# Designing a minibinder for an ArsR/SmtB metalloregulator

The target is an ArsR/SmtB family metalloregulatory transcription factor from Gammaproteobacteria, possibly one domain of it.

Target sequence: MNQIDISPLALFKCLAQDTRLKTLLLLSEKGPLCVCDLTESLKLSQPKISRHLADLRACQLVTDERRGKWVYYHLNPALPHWVTSVLNTTLNNNSEYLGEALSQLCCATTCD

Starting binder, 82 residues: GPVSEEEIDRAMEVIYEVYQRAKKSGKSYRVFIEEAERELRRRGFSERLVRAVIEFLLRAGESYYTPGMFVDMYEFLRRKLQ

Predicted starting complex, target first:
Amino acid sequence: MNQIDISPLALFKCLAQDTRLKTLLLLSEKGPLCVCDLTESLKLSQPKISRHLADLRACQLVTDERRGKWVYYHLNPALPHWVTSVLNTTLNNNSEYLGEALSQLCCATTCD
Amino acid sequence: GPVSEEEIDRAMEVIYEVYQRAKKSGKSYRVFIEEAERELRRRGFSERLVRAVIEFLLRAGESYYTPGMFVDMYEFLRRKLQ
Repeated sequence: MNQIDISPLALFKCLAQDTRLKTLLLLSEKGPLCVCDLTESLKLSQPKISRHLADLRACQLVTDERRGKWVYYHLNPALPHWVTSVLNTTLNNNSEYLGEALSQLCCATTCD
Repeated sequence: GPVSEEEIDRAMEVIYEVYQRAKKSGKSYRVFIEEAERELRRRGFSERLVRAVIEFLLRAGESYYTPGMFVDMYEFLRRKLQ
């Protein structure tokens, strides 16, 4: 699999939005996730989550996979190591930034 | 003129409301499309936006009649209208 080439500026521009950063960190820790999981975890409307997922996909930071009628999102497996290292370091040193979002995933129902 | 990101965001909320009602009532994809168009026009969204939404829904087809279509719809509208 060829790795994508993403500049540091492009990465940080894409992540310079609270919801996108939280979404990506959740996917890094708990992916794959569907829109419903993220909606419940982040307590935002489904259209807002959908917009941010579209932005993350346009940045090539996430990809999706169909499982039957549901679509699941995860980190793009073609991300270079330095990008995944940034995400892991951020998550490991800032777990409080996600607040209750991770615990909400433990209790989330599946997408309908 | 170009459709603003704010108009797209507002339209997505309206379409989702129609989607939820249609799914709860067991309405077909065709009926959902008709209701979405009617509601968008009733709320005064631009003709360019309404036509782009209908174009997306007709091209996507019934297999996309799930919550996941809204990610693809937003991406399509942004590319088409901006």

The site centers on the target's helical stretch from Gln46 to Ala58, with strand residues Val71 and Tyr73 nearby. The binder faces it with helices 1 and 4. Every complex here is a computed model, and every binding outcome a prediction.

Mutations are always in the binder. Each variant is compared with the parent, the best design so far.

## Val71→Leu

Problem: What does leucine do at this helix 4 position?

Solution: It is predicted to diminish binding sharply, leaving no reliable pose. The binder's valine nestles against target Ser50, Leu53, Ala54 and Tyr73, where a longer side chain probably cannot fit.

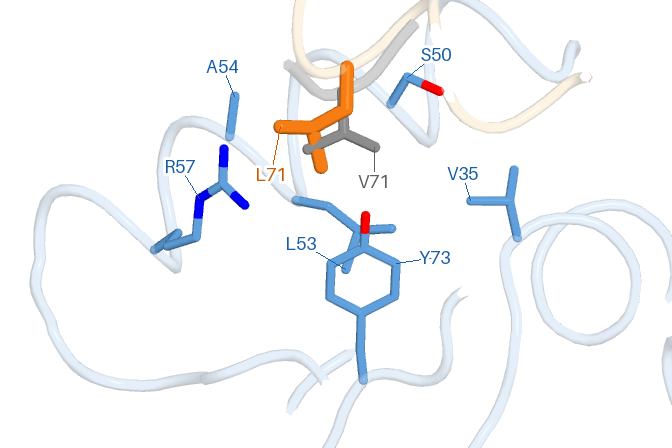
Val71→Leu near target Ser50, Leu53, Ala54 and Tyr73, with the old side chain gray, the new orange and target residues blue. The close-ups each come from a single predicted structure, whose polar contacts are dashed; the text counts only contacts that most of the models share.

## Val71→Trp

Problem: How does an aromatic side chain fare here?

Solution: Predicted binding diminishes greatly, with no dependable placement. Tryptophan is hydrophobic like valine, but its rigid indole likely overfills the space beside target Leu53 and Ala54.

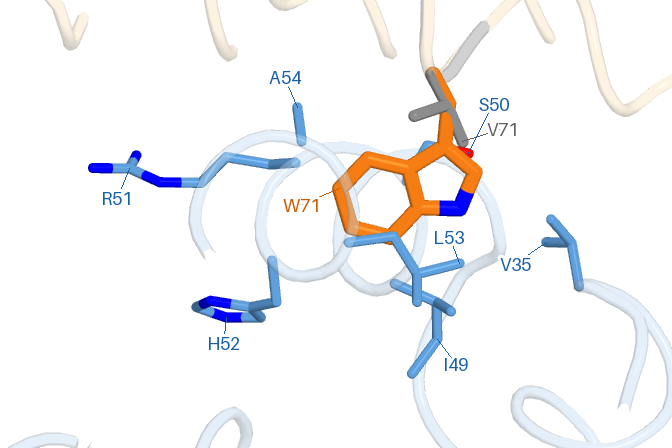
Val71→Trp overlaid on the parent's pose, near target Ser50, Leu53 and Ala54.

## Phe70→Thr + Asp72→Gln + Glu75→Tyr

Problem: What follows from these helix 4 mutations?

Solution: Together they are predicted to diminish binding severely, and the pose becomes uncertain. The parent's Phe70 only grazes the target, but Asp72 and Glu75 both form salt bridges with target Arg57. Neutralizing them is a plausible cause.

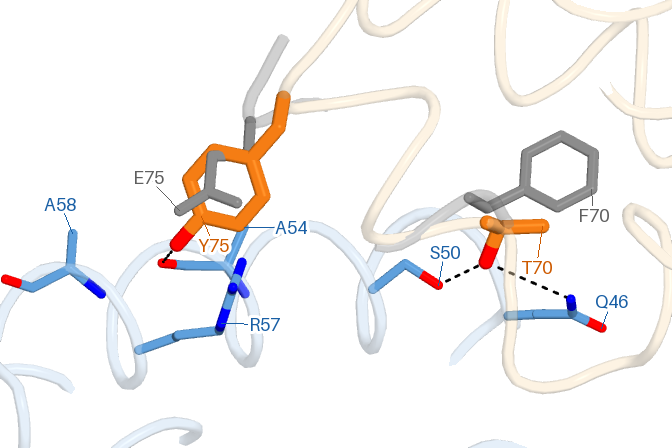
Glu75→Tyr and Phe70→Thr near target Gln46, Ser50, Ala54 and Arg57.

## Tyr74→Lys

Problem: How does lysine compare with this helix 4 tyrosine?

Solution: A large loss of binding is predicted, with no credible pose. Tyrosine rests on target Arg51 and Ala54 and hydrogen-bonds to the arginine. Lysine removes the ring and probably repels Arg51.

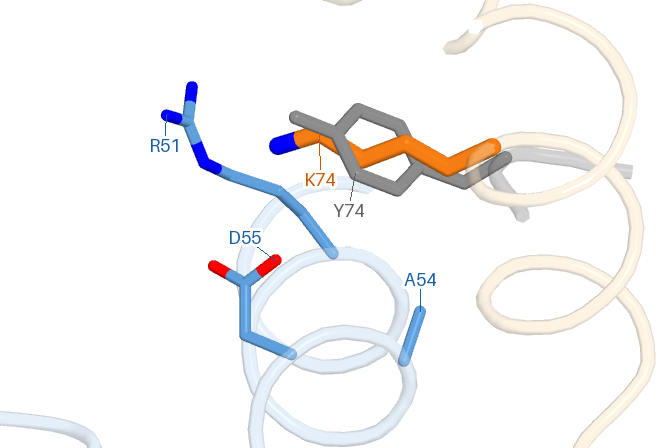
Tyr74→Lys overlaid on the parent's pose, near target Arg51, Ala54 and Asp55.

## Tyr16→Phe + Val71→Ile + Arg78→Met

Problem: What happens when helices 1 and 4 change together?

Solution: This variant is predicted to diminish binding greatly. Ile71 keeps valine's neighbors, but Phe16 and the binder's Pro67 backbone lack the parent's hydrogen bonds to target Gln46. Met78 gives up a salt bridge with target Asp55. Isoleucine's extra bulk may shift the helix, though no mutation is isolated.

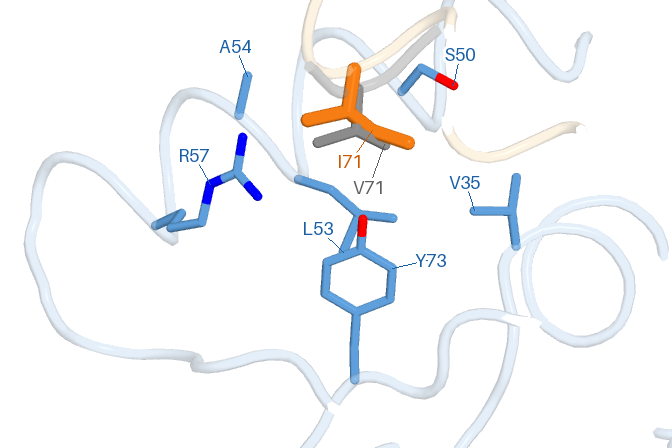
Val71→Ile near target Ser50, Leu53, Ala54 and Tyr73.

## Val71→Gln

Problem: What does an amide do at position 71?

Solution: Modeled binding diminishes steeply, and no pose is trustworthy. Glutamine outreaches valine and would probably bury unsatisfied polar groups against target Leu53 and Tyr73.

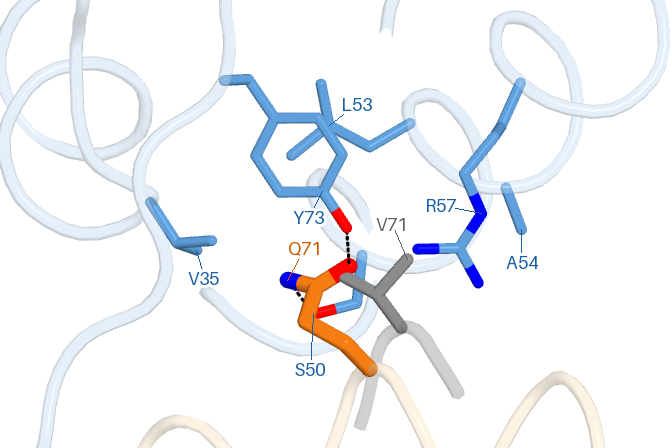
Val71→Gln near target Ser50, Leu53, Ala54 and Tyr73.

## Glu5→Lys + Glu13→Gln + Gly68→Pro

Problem: How do these mutations in helices 1 and 4 fare?

Solution: They are predicted to diminish binding. Lys5 turns a salt bridge with target Arg51 into likely repulsion, and binder Tyr74 loses its hydrogen bond to that arginine. Gln13 drops glutamate's hydrogen bond to target Ser45. Pro68 gains packing against the target's Val71, apparently too little to compensate.

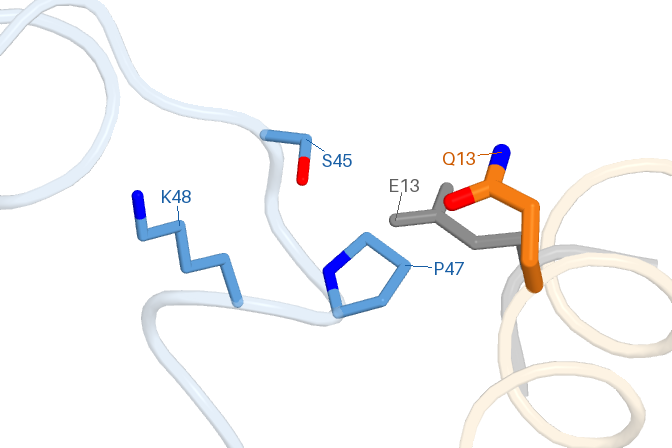
Glu13→Gln near target Ser45, Pro47 and Lys48.

## Gly68→Ala

Problem: What does a methyl group do early in helix 4?

Solution: It is predicted to boost binding, and this variant becomes the parent. Glycine merely brushes target Tyr73, whereas alanine packs against the target's Val71. The methyl plausibly fills a small gap while steadying the helix.

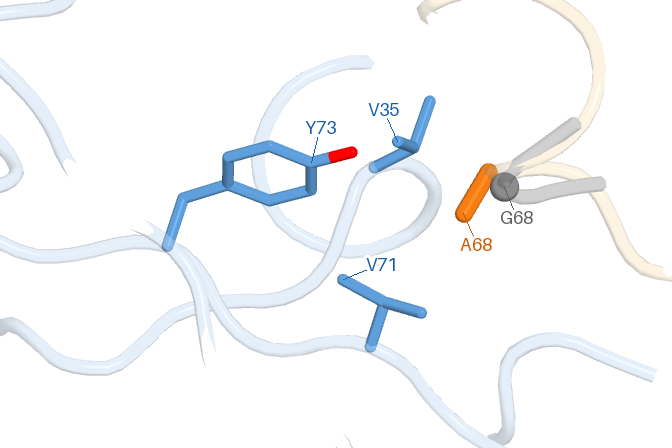
Gly68→Ala near target Val35, Val71 and Tyr73.

## Tyr64→Leu + Phe70→Tyr + Tyr74→Ser

Problem: What comes of changing helix 4 and the preceding loop?

Solution: Predicted binding is much diminished. Positions 64 and 70 stay marginal, while Ser74 hardly reaches target Arg51 and Ala54, which tyrosine covers. Binder Pro67 also leaves target Cys36. The missing ring is the likeliest explanation.

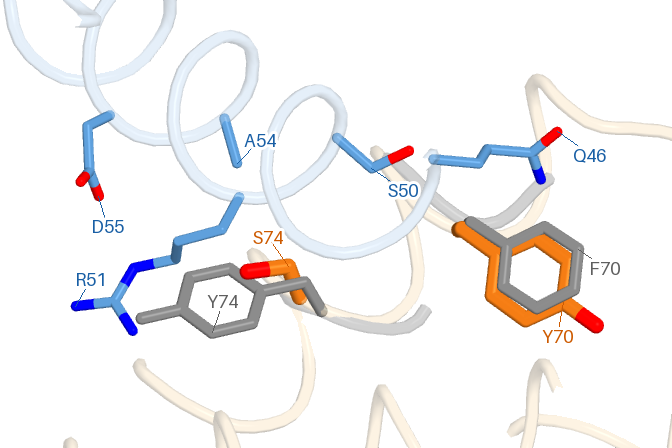
Tyr74→Ser and Phe70→Tyr near target Gln46, Ser50, Arg51 and Ala54.

## Glu5→Gln + Pro67→Asn + Val71→Thr

Problem: How do neutral polar residues serve in helices 1 and 4?

Solution: Binding is predicted to stay about level, so the parent stands. Gln5 and binder Tyr74 lose, respectively, a salt bridge and a hydrogen bond to target Arg51. Asn67 trades proline's packing on target Val35 and Cys36 for a hydrogen bond to the Cys111 backbone. Thr71, shaped like valine, hydrogen-bonds to target Tyr73. Gains and losses may cancel.

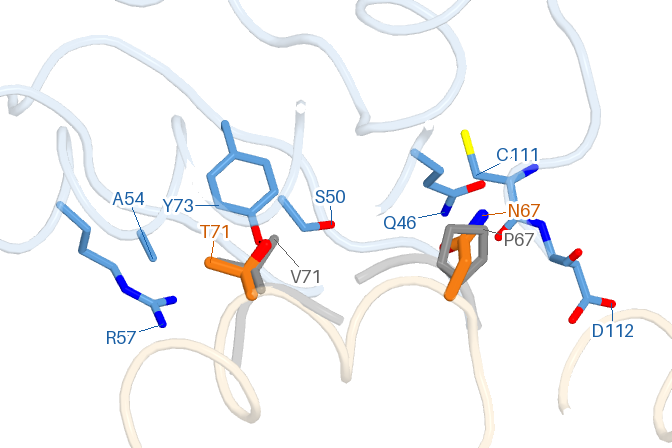
Val71→Thr and Pro67→Asn near target Gln46, Ala54, Tyr73 and Cys111.

## Tyr16→Phe

Problem: What is the effect of removing this helix 1 hydroxyl?

Solution: Little change in binding is predicted, and tyrosine stays. Phenylalanine loses the hydrogen bond to target Gln46 but still lies against Gln46 and Pro47, suggesting the hydroxyl is dispensable.

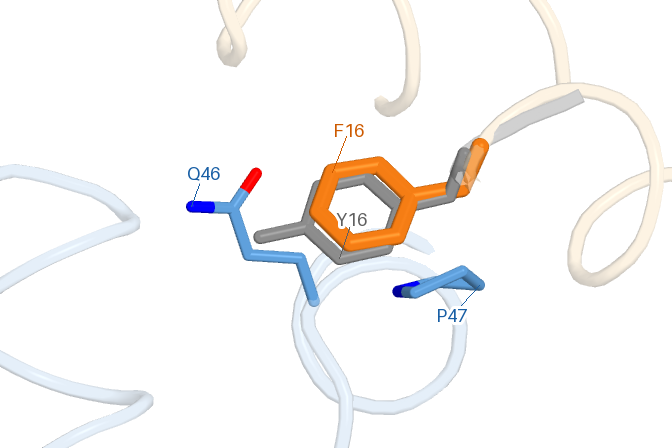
Tyr16→Phe near target Gln46 and Pro47.

## Glu13→Ile + Pro67→Asn + Val71→Leu

Problem: How does this combination across both helices behave?

Solution: It is predicted to diminish binding drastically, with no settled pose. Ile13 cannot reproduce glutamate's hydrogen bond to target Ser45, and Asn67 is tolerated in another combination. Leu71, disruptive by itself, could suffice to explain the result.

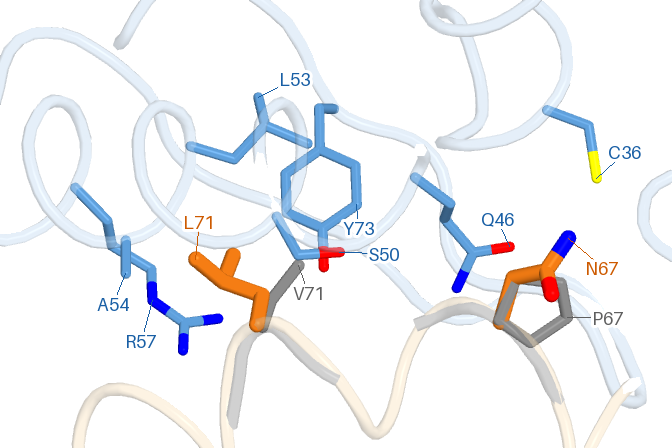
Val71→Leu and Pro67→Asn overlaid on the parent's pose, near target Gln46, Leu53 and Tyr73.

## Glu75→Tyr

Problem: What does this helix 4 mutation do alone?

Solution: Predicted binding diminishes substantially. Glutamate lies on target Ala54 and pairs with Arg57, whereas tyrosine only packs against Ala58. Binder Pro67 also slips off target Cys36. The ring seems a poor substitute for the charge pair.

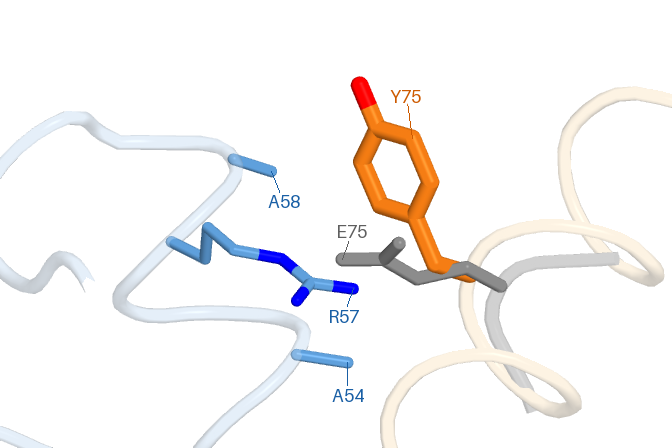
Glu75→Tyr near target Ala54, Arg57 and Ala58.

## Pro67→Leu

Problem: How does leucine fare at the start of helix 4?

Solution: It is predicted to diminish binding. The backbone hydrogen bond to target Gln46 survives, and binder Tyr19 gains one to target Asp112, but packing on target Val35 and Cys36 disappears. Unlike asparagine, leucine has no polar side chain that might compensate.

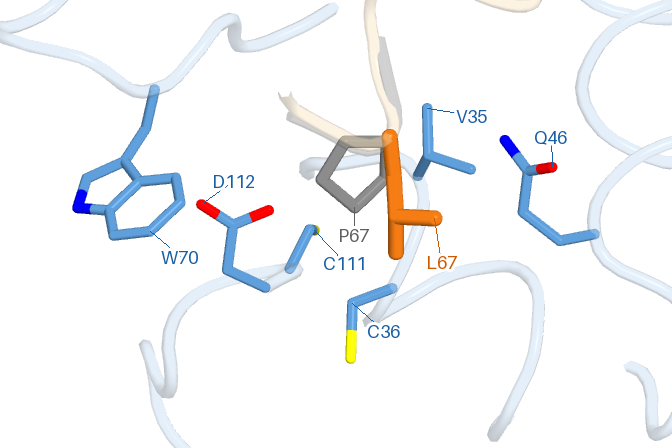
Pro67→Leu near target Val35, Cys36 and Gln46.

## Tyr64→Ser + Pro67→Glu + Tyr74→Phe

Problem: What do these loop and helix 4 mutations do together?

Solution: They are predicted to boost binding, and all pass into the new parent. Ser64 abandons a faint contact with target Arg66. Glu67 gives up packing on target Val35 and Cys36 but adds a side-chain hydrogen bond to Gln46 alongside the backbone one. Phe74 still covers target Arg51 and Ala54, without tyrosine's hydrogen bond. The added bond may help, but credit cannot be divided.

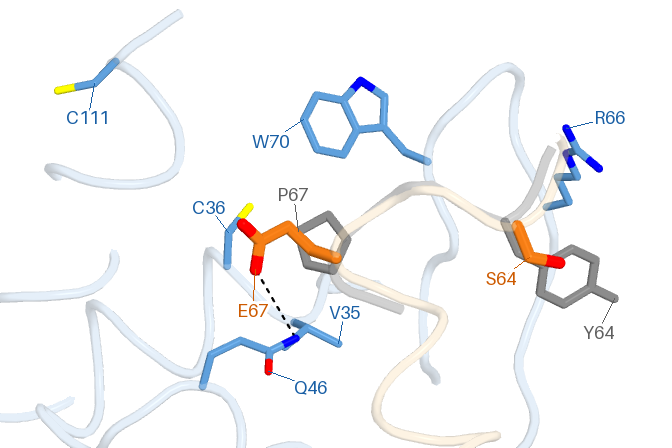
Pro67→Glu and Tyr64→Ser near target Val35, Cys36, Gln46 and Arg66.

## Tyr16→Asp + Ala68→Val + Glu75→Trp

Problem: What results from resizing these residues in helices 1 and 4?

Solution: The prediction is greatly diminished binding, without a reliable pose. Asp16 removes the ring lying on target Gln46 and Pro47, Val68 may crowd the target's Val71, and Trp75 cannot form a salt bridge with target Arg57. Any of these could contribute.

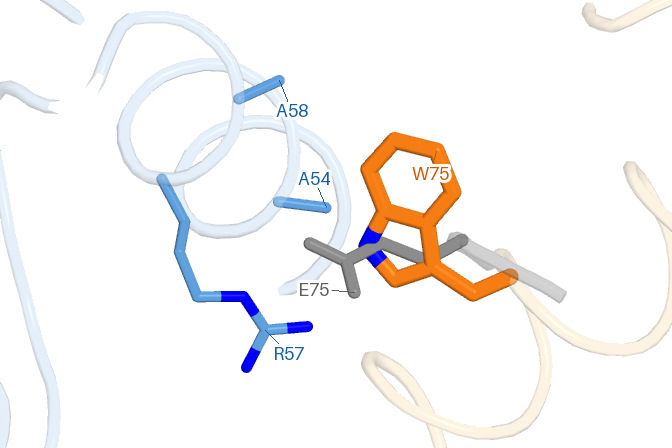
Glu75→Trp near target Ala54, Arg57 and Ala58.

## Asp9→Tyr + Met12→Arg + Phe70→Pro

Problem: How does the binder respond to these mutations in both helices?

Solution: Binding is predicted to diminish heavily, and placement becomes uncertain. Tyr9 forfeits a salt bridge with target Arg51. Arg12 replaces a methionine skimming target Pro47, adding positive charge near a basic surface. Pro70 removes a ring resting on target Gln46 and may distort helix 4. Their effects cannot be separated.

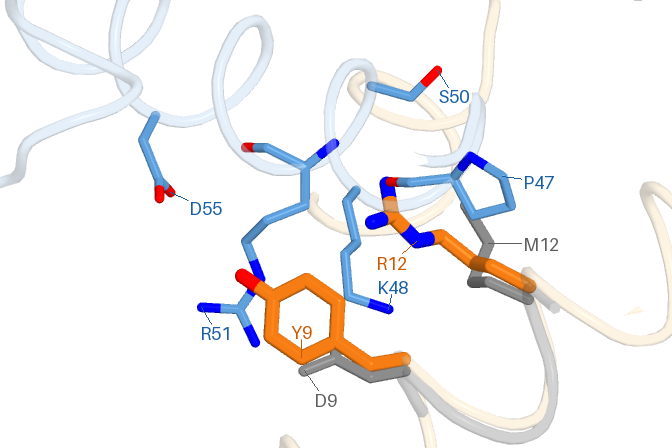
Asp9→Tyr and Met12→Arg overlaid on the parent's pose, near target Pro47, Lys48 and Arg51.

## Arg78→Asp

Problem: What does reversing this helix 4 charge do?

Solution: It is predicted to boost binding greatly, and the variant becomes the parent. Arginine pairs with target Asp55, whereas aspartate pairs with target Arg51, which binder Glu5 now only packs against. Binder Phe74 shifts from target Ala54 toward Pro47. Satisfying Arg51 apparently outweighs having both Asp78 and Glu5 near the negative Asp55.

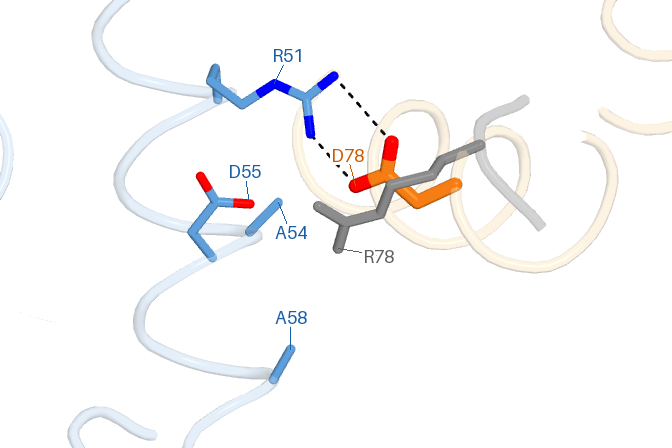
Arg78→Asp near target Arg51, Ala54 and Asp55.

## What this target wants from a binder

The best design carries Tyr64→Ser + Pro67→Glu + Gly68→Ala + Tyr74→Phe + Arg78→Asp. Its modeled interface is confident, and it is predicted to bind far better than the starting binder.

Final sequence: GPVSEEEIDRAMEVIYEVYQRAKKSGKSYRVFIEEAERELRRRGFSERLVRAVIEFLLRAGESSYTEAMFVDMFEFLDRKLQ

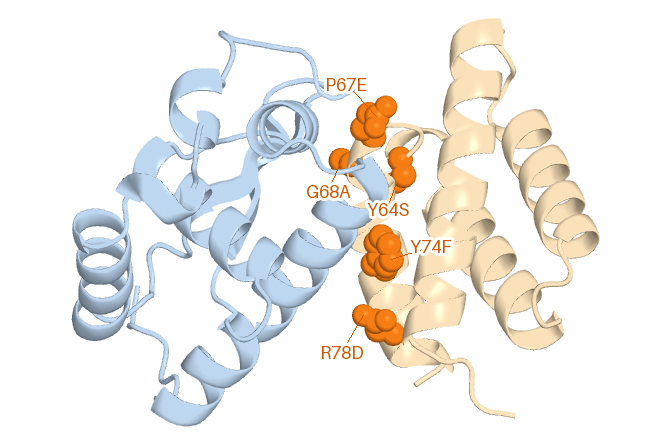
The final complex, with the target pale blue, the binder pale orange and side chains differing from the start as orange spheres.

The predictions favor a compact, branched residue at binder position 71, against target Ser50, Leu53, Ala54 and Tyr73. Valine suits it, and threonine is tolerated in combination. They also favor alanine at 68 against the target's Val71, and aromatic rings at 74 beside target Arg51 and at 16 over Gln46 and Pro47, with hydroxyls apparently optional.

Around this core, the models favor acids: binder Asp9 and Asp78 for target Arg51, and Asp72 and Glu75 for Arg57. Binder Glu13 and Glu67 supply hydrogen bonds to target Ser45 and Gln46. Of these acids, only positions 75 and 78 are tested alone.

The predictions disfavor larger side chains at 71, leucine at 67, aromatics at 75, loss of the ring at 74, and positive charge facing target Arg51.